Side-chain requirements of a minibinder against a leupaxin-like protein

The surface covered by the binder was an extended run of short strands, loops and a little helix on a leupaxin-like protein from Macrosteles quadrilineatus. It offered backbone edges for hydrogen bonding, with aromatic, aliphatic and charged side chains alongside. The binder, a minibinder of 63 residues, paired its first and second strands with separate parts of this surface and laid the connecting loop between them.

The target sequence, possibly a single domain of the protein, was: MATEQRSDIYQASDVLEICSLCKKPITDTVLAAMGRTWHVDHFTCVKCGASIRESGFYVVAGKPHCADDYKRLYGKKCSACNQLIDKTIYTALDRHWHPSCFVCRRCSNPISTKEFVEKRGIPYCIDCSRR

The starting binder was: QRERVRRIRAIDYAGIVPPPAEPPGYMEILDRKTGKVRVLFAIEIEIDGEYYLQWHEYEYYLQ

Modelled complex:
């Protein structure tokens, strides 16, 4: 269960927070992340350089990644089309698939039932497995 | 006989990502002009024995 982390960045003193990138006082919008404070345009993705302020971010090897780059690099890929799966994922035959990409070998229709028949690693919908 | 009935496991990954490489992050954004604070935090959820991060946010105003 997630707990709300108390904000330690909002000092009760008159001293402004210092930006960890440019080392200058932050006089307007303050972004706090990774135990430091930043101007919002200075907390940036290590891969694309885009400002990380509108959504979550991910840390890999101590470096911030925006959500899009993290998904691109580490997200699950469809075994048929090799593209990111970012909605419903099917797991079948020890692989991951878009629902629309997990198709019967015989009829090429997506297999939308909970079960299917596998013949030597090849998926068939129930109807086609009966002939 | 090499035919087998198999099952598809379907998981809705909308708004979540694969298992985290490092502990979940935390971000706060204070707009000094309005006193609005946006808090973004991640929770770890388990789906079918695998762990994922899901980001949540809320906001409040400083007095």
């Amino acid at each position: 269960m997630a707990t709300e982390q108390r904000s330690d960045i909002y000092q009760a003193s008159d001293v402004l927070e210092i930006c960890s990138l440019c080392k200058k006082p932050i006089t307007d919008t303050v972004l706090a992340a990774m135990g430091r404070t930043w101007h919002v345009d200075h907390f940036t993705c290590v891969k694309c350089g885009a400002s990380i302020r509108e959504s979550g971010f991910y840390v890999v090897a101590g470096k911030p990644h925006c959500a899009d780059d993290y998904k691109r690099l580490y997200g699950k890929k469809c075994s048929a089309c090799n593209q990111l799966i970012d909605k419903t994922i099917y797991t079948a035959l020890d692989r991951h698939w878009h629902p629309s990409c997990f198709v019967c070998r015989r009829c090429s229709n997506p297999i939308s039932t909970k079960e299917f028949v596998e013949k030597r690693g090849i998926p068939y919908c129930i109807d086609c497995s009966r002939r | 006989q090499r035919e087998r009935v198999r099952r598809i496991r379907a998981i809705d990954y909308a708004g979540i990502v694969p298992p985290p490489a490092e502990p979940p992050g935390y971000m706060e954004i204070l707009d000094r002009k309005t006193g609005k604070v946006r808090v973004l935090f991640a929770i770890e959820i388990e789906i079918d024995g695998e762990y994922y991060l899901q980001w949540h946010e809320y906001e409040y105003y400083l007095q």

All structures and binding effects described here were computed, and none was measured. Each round added mutations to the best design so far, the incumbent, and these were carried forward only when predicted binding improved.

In round 1, the I8Y and P19L variant was set against the starting design, and its predicted binding proved comparable. In the first strand, I8 had rested against target Y90, F102, I111 and F116. Tyrosine kept the aromatic partners but gave up I111 and a backbone hydrogen bond with target K114, bonding instead to the backbone of S112 and T113, perhaps an even exchange. Loop position 19 only grazed target Y70 with either residue.

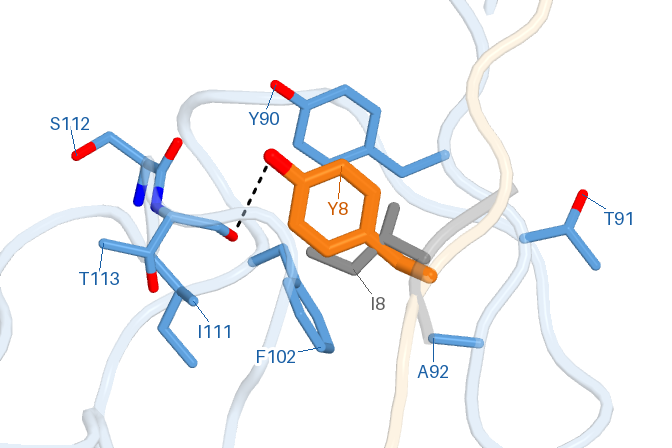
I8Y near target Y90, F102, I111 and T113, with the old side chain gray, the new one orange and target residues blue. These views use one predicted model apiece and draw its polar contacts as dashes; the text counts only contacts that most of the models share.

The R2E and V17F variant of round 2 seemed, in the model, to bind about as strongly as the incumbent. Position 2 lay at the fringe of the interface whatever its charge. In the connecting loop, phenylalanine met the same target residues as valine, Y58, Y70 and K71, with no evident return on its bulk.

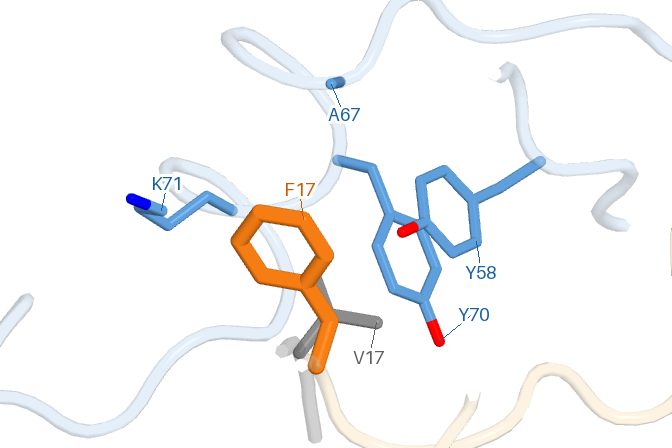
V17F beside target Y58, Y70 and K71.

Following A10E, G25Q and L53T in round 3, the target was predicted to be bound better, and all three mutations entered the incumbent. Glutamate in the first strand kept alanine's contact with target Y90 and also reached T88. Where the loop glycine had only brushed target F57, glutamine lay against F57 and V59, while threonine in the fourth strand preserved the contact with target Y58. The longer side chains may have covered more surface, although no mutation was tested alone.

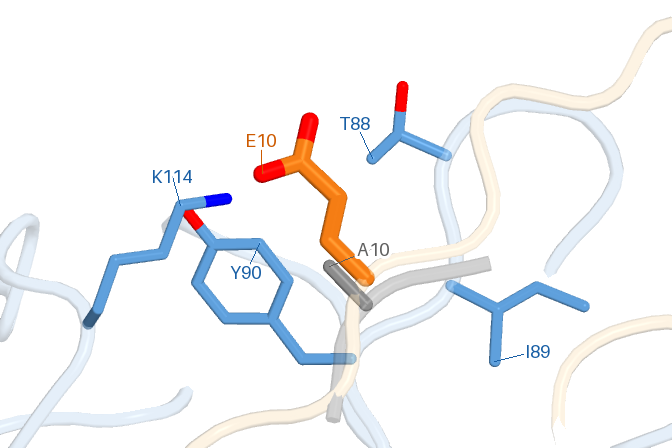
A10E beside target T88, Y90 and K114.

Once Y13E, I29L and L62K were introduced in round 4, the modelled interaction persisted at much the same strength. Binder position 13 lost its backbone hydrogen bond with target K87, and position 62 let go of target Y10, suggesting that these loop contacts were dispensable. Leucine in the second strand maintained a nonpolar contact with target L31 while trading R53 for T29.

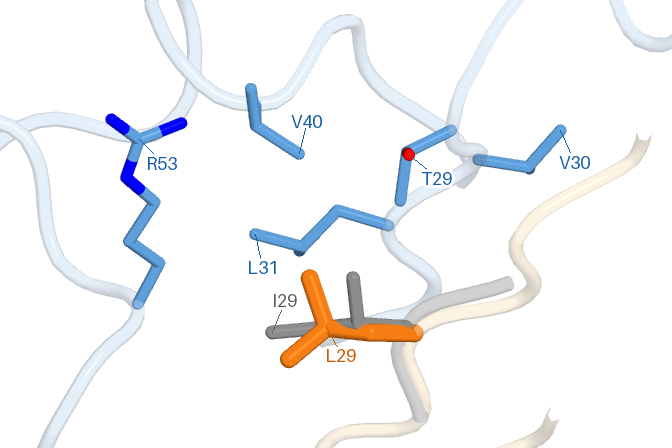
I29L among target T29, L31 and R53.

In round 5, E10L and R38Y made predicted binding weaker. Leucine retained the contacts with target T88 and Y90. In the third strand, however, arginine had donated a hydrogen bond to the backbone of target R53, whereas tyrosine merely leaned on E54. That loss offered the likelier explanation, though this pair alone could not establish it.

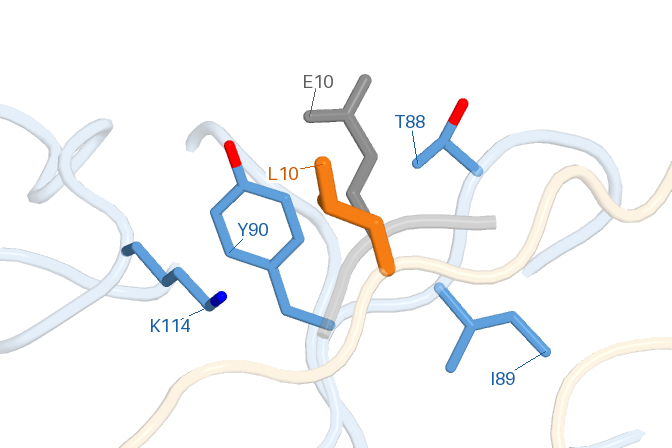
E10L beside target T88, Y90 and K114.

What R4N and R6N produced in round 6 was essentially unaltered computed binding. Both first-strand arginines had formed salt bridges with target E118. These disappeared, as did the backbone hydrogen bond at position 4, but binder N6 still paired with and lay against target F116. The charge pairs apparently added little, as is common for those exposed to water.

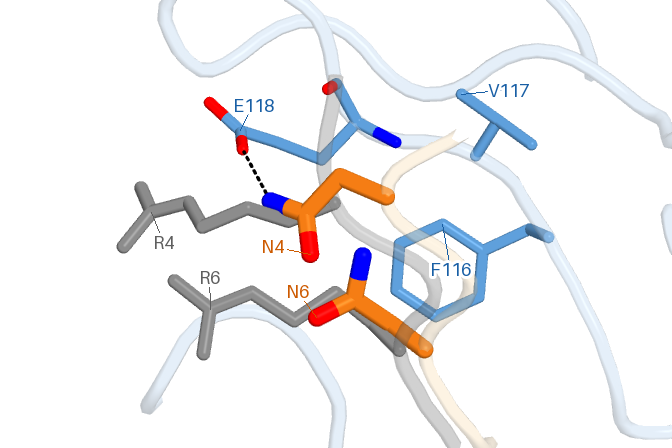
R4N and R6N along target F116, V117 and E118.

Round 7 compared the R9Q and E28Q variant with the incumbent and found no clear difference in predicted binding. Position 9 kept its backbone pairing with target T91, and position 28 with target A32, as might be expected of bonds that do not involve the side chain. A new hydrogen bond from binder Q28 to the backbone of target Y10 brought no apparent benefit.

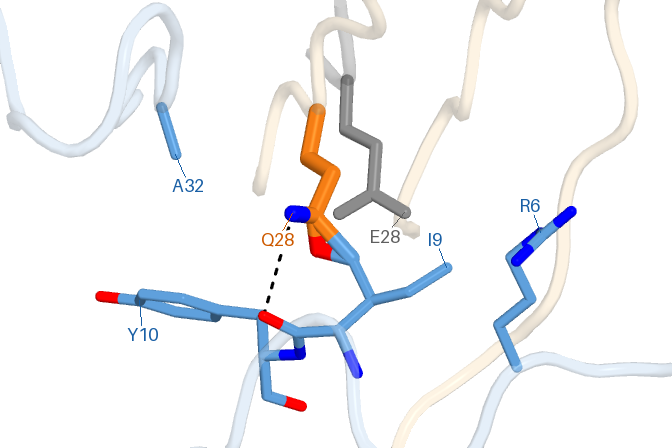
E28Q near target I9, Y10 and A32.

The E10L and V37I variant of round 8 appeared to match the incumbent in computed affinity. Leucine again touched target T88 and Y90, while third-strand position 37 lost its contact with target Y10. Since E10L was tolerated here, R38Y became the more probable cause of the decline in round 5.

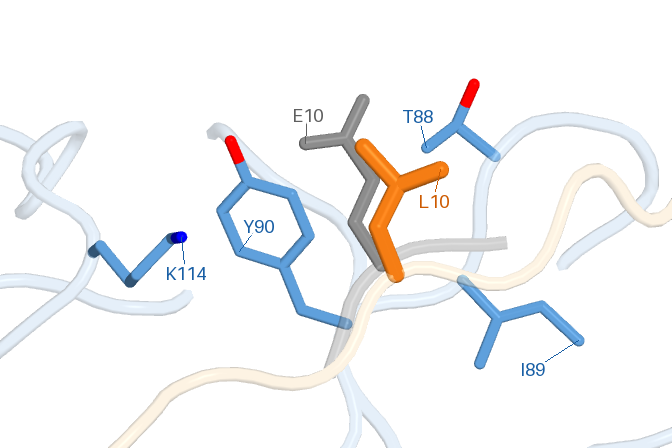
E10L with target T88, I89, Y90 and K114.

After Q25R and I29K in round 9, the target was expected to be bound less well. Arginine kept glutamine's contacts with target F57 and V59. Lysine still touched target L31, formed a salt bridge with E54 and bonded to the backbone of R53, but binder R38 lost its own bond to that backbone. Competition with R38, or the cost of placing a charge against a nonpolar residue, may have outweighed the new bonds, though Q25R could not be excluded.

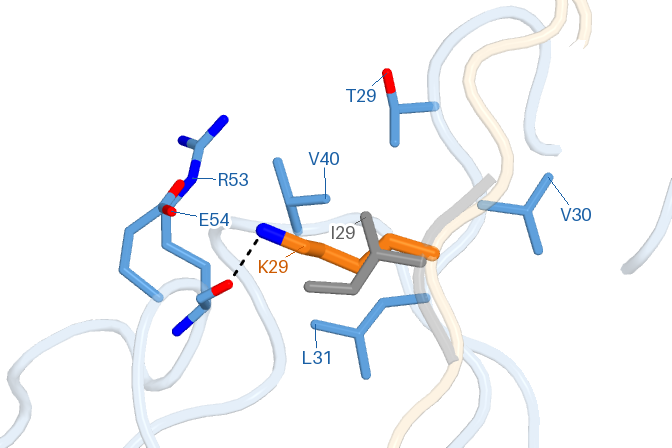
I29K among target L31, R53 and E54.

With V5I and R9H in place in round 10, the predicted interaction remained much as before. Isoleucine lay against target E115 as valine had, and histidine preserved the backbone pairing with target T91. Neither first-strand contact seemed to need its original side chain.

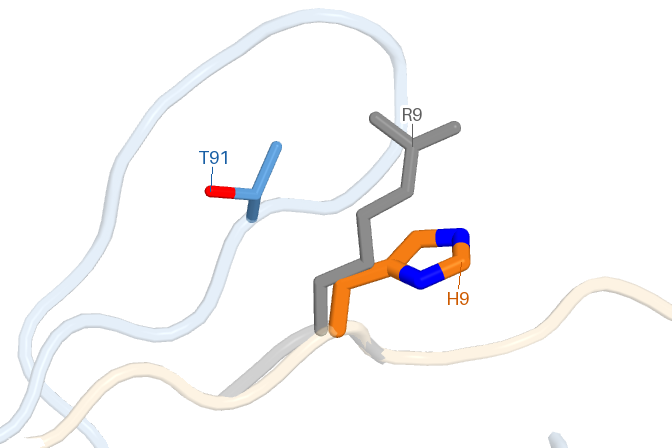
R9H opposite target T91.

In round 11, Q1T, V17I and R32M made computed binding far weaker. The variant could not be placed reliably on the target, so its contacts were unknown. Beforehand, binder Q1 had been marginal, V17 had sat against target Y58, Y70 and K71, and R32, in the loop after the second strand, had formed a salt bridge with target E17 and a hydrogen bond to the backbone of target D28. Methionine could supply neither bond, making R32M a plausible but unproven cause.

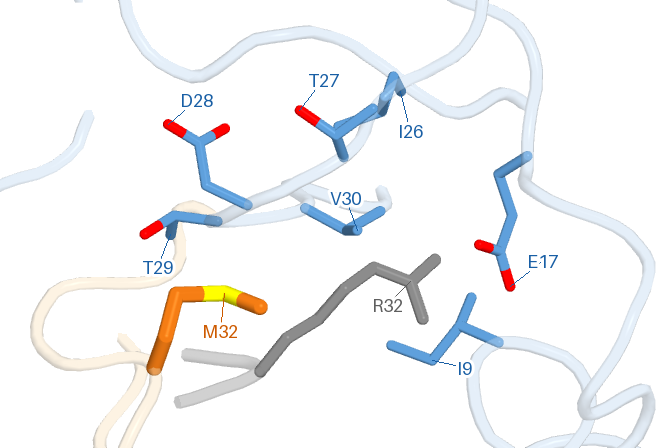
R32M near target E17, T27 and D28, with the variant laid onto the earlier design's pose.

What G15D and V17A yielded in round 12 was tighter predicted binding, and both were retained. Alanine kept valine's contacts with target Y58, Y70 and K71, while position 15 shifted its glancing contact from target D86 to K71. Nearby, binder Y13 gained hydrogen bonds with target K71 and K76. Because the mutated residues added little directly, the benefit may have come from a resettling of the connecting loop.

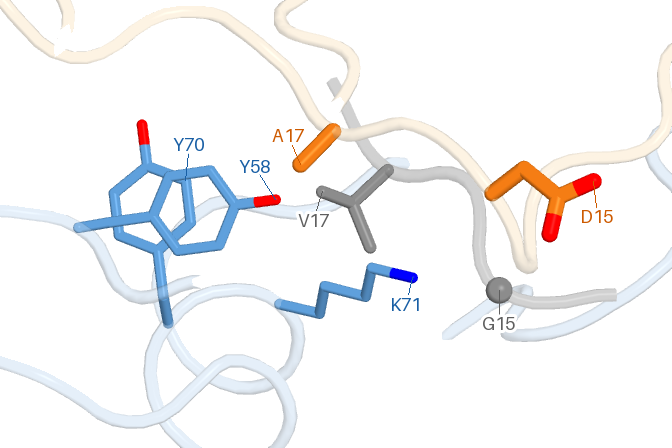
V17A and G15D near target Y58, Y70 and K71.

Set against this new incumbent, the I11V and M27Q variant of round 13 was predicted to be inferior. Valine preserved the backbone pairing with target I89. In the second strand, methionine had nestled among target L31, A33, F43, R53 and F57, but glutamine kept only L31 and added a hydrogen bond to the backbone of I52. A polar amide was probably a poor substitute in this largely hydrophobic pocket.

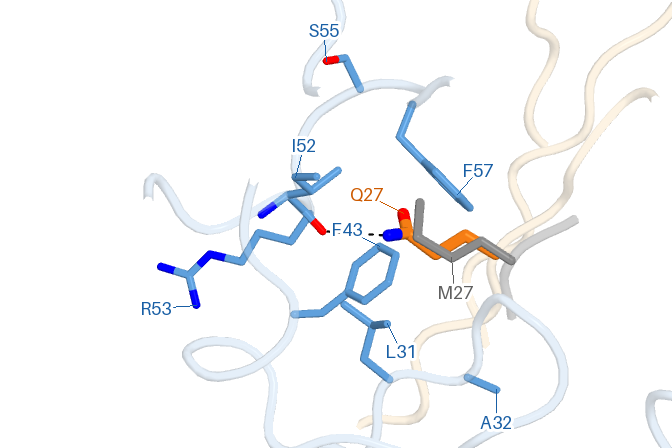
M27Q among target L31, F43, I52 and F57.

In round 14, the E10N and Q63H variant seemed by computation to bind about as well as the incumbent. The shorter asparagine lost target T88 but stayed against Y90, as every residue tried there had done. The binder's terminal position made no lasting contact in either form.

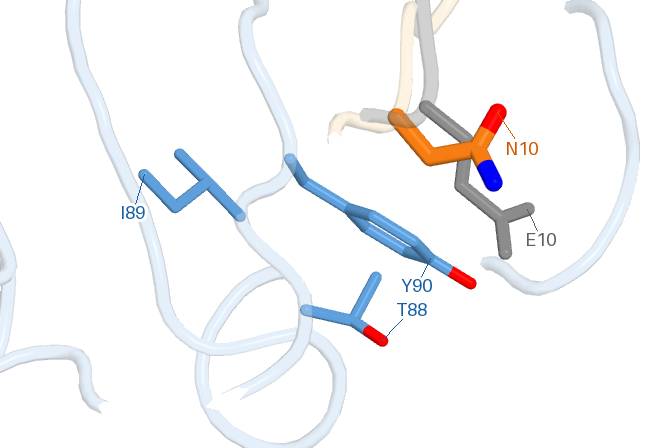
E10N beside target T88, I89 and Y90.

Following E28Y and E57R in round 15, the target was predicted to be held about as firmly as before. Tyrosine kept the backbone pairing with target A32 and also rested on it, again suggesting a permissive position. In the fourth strand, binder R57 came just within reach of target E54 without forming a salt bridge.

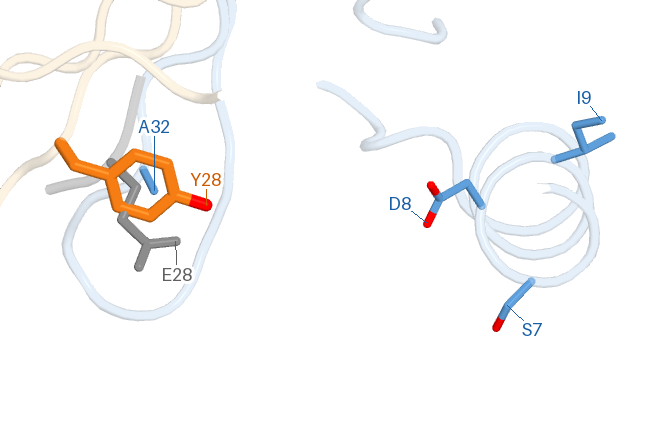
E28Y near target S7, I9 and A32.

When round 16 introduced R2K and E50Y, the modelled binding strength hardly moved. Position 2 remained peripheral. In the fourth strand, tyrosine replaced a salt bridge to target K76 with packing against D94 and H96 and a hydrogen bond to the D94 backbone, so gains and losses may have cancelled.

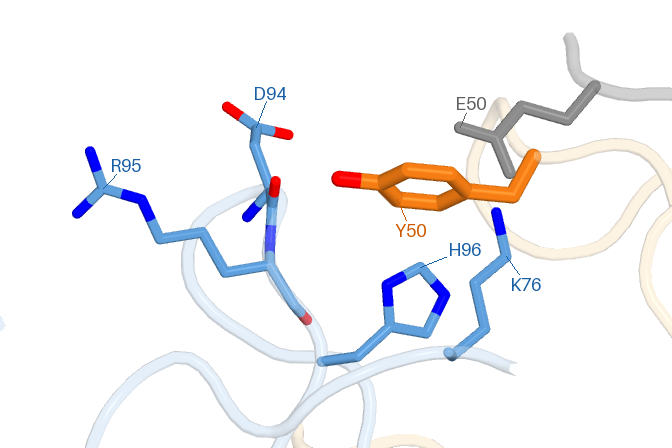
E50Y among target K76, D94 and H96.

In round 17, I16P and F41Y made predicted binding stronger, and the variant became the incumbent. Binder I16 had offered a backbone hydrogen bond to target K71. Proline instead settled against target K71, I85, D86 and I89 and made a backbone bond with K76, while binder D15 gained packing and a hydrogen bond with target Y58. Third-strand position 41 stayed clear of the target, so proline, whose ring restricts the backbone, was the likelier contributor, although it was not isolated.

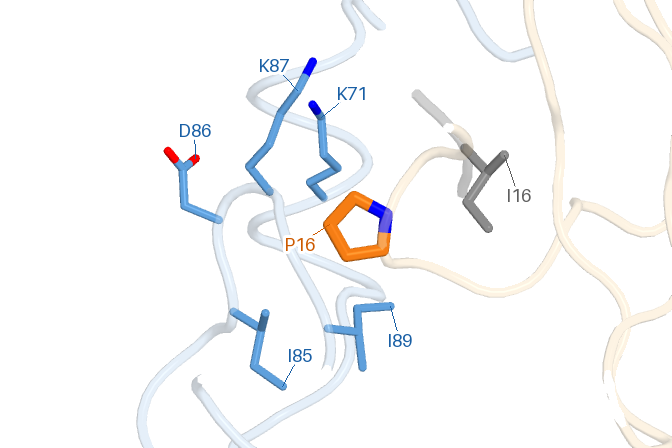
I16P among target K71, I85, D86 and I89, with the old binder laid onto the new pose.

The result of D12P, D15A and Y26P in round 18 was far weaker predicted binding. Position 12 drew back from target T88, and alanine, though touching target Y58, Y70 and K71, lost aspartate's hydrogen bond to Y58. Binder P16 also lost its hold on target K71, K76 and I85. Position 26 made only faint contacts either way, but proline lacks a backbone hydrogen-bond donor and often disturbs strands. Any of these mutations could have unseated the loop.

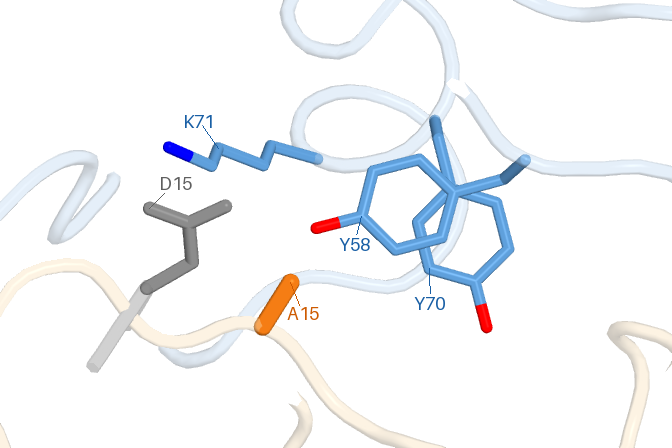
D15A near target Y58, Y70 and K71, with the old binder laid onto the new pose.

In round 19, the I8L, E28T and R38Q variant fell short of the incumbent in computed binding. Leucine kept the contacts with target Y90, F102 and F116 while exchanging I111 for S112, and threonine kept the pairing with target A32. Glutamine, shorter than arginine and uncharged, lost the salt bridge with target E54 and the hydrogen bonds to the backbone of R53 and E54. This echoed round 5, although binder P16 also lost contacts and the causes could not be separated.

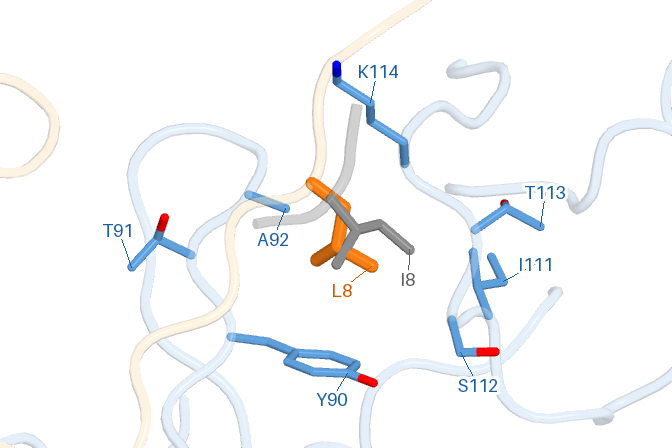
I8L near target Y90, I111, S112 and K114.

The best design overall was therefore that of round 17, which carried A10E, G15D, I16P, V17A, G25Q, F41Y and L53T. It was predicted to bind far better than the starting design, and its interface was modelled with confidence.

Its sequence was: QRERVRRIREIDYADPAPPPAEPPQYMEILDRKTGKVRVLYAIEIEIDGEYYTQWHEYEYYLQ

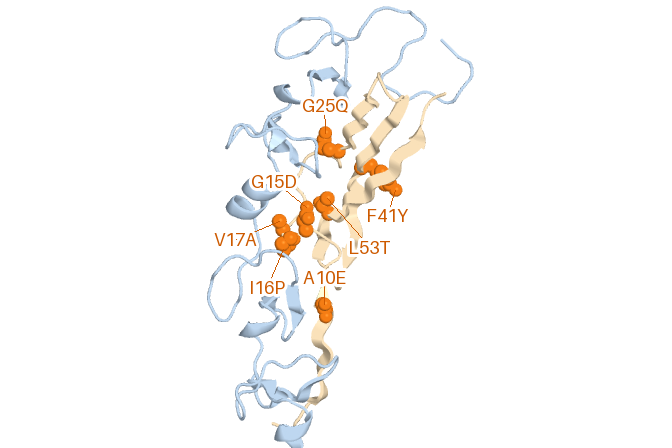
The whole final complex, with the target pale blue, the binder pale orange and side chains that differ from the start as orange spheres.

Taken together, the predictions favored a binder whose first two strands paired with the target backbone and carried hydrophobic anchors: I8 against target Y90, F102, I111 and F116, M27 in the pocket around target L31, F43 and F57, and isoleucine or leucine at position 29. Every improvement included a change in the connecting loop. The preferred loop had aspartate at 15 bonding to target Y58, proline at 16 against target K71, I85 and I89, alanine at 17 beside target Y70, and glutamine at 25 over target F57 and V59. Arginine appeared worth keeping at binder positions 32 and 38, where it engaged both the target backbone and an acidic side chain, E17 and E54 respectively.

Binder positions 2, 4, 5, 6, 9, 10, 28 and 50 accepted the substitutions tried with little predicted cost. The predictions disfavored variants that placed a polar residue at 27 or a charge at 29, removed the arginine at 32 or 38, or combined the loss of D15 with prolines at 12 and 26. Since all these mutations arrived in company with others, each preference remained an inference from the modelled contacts.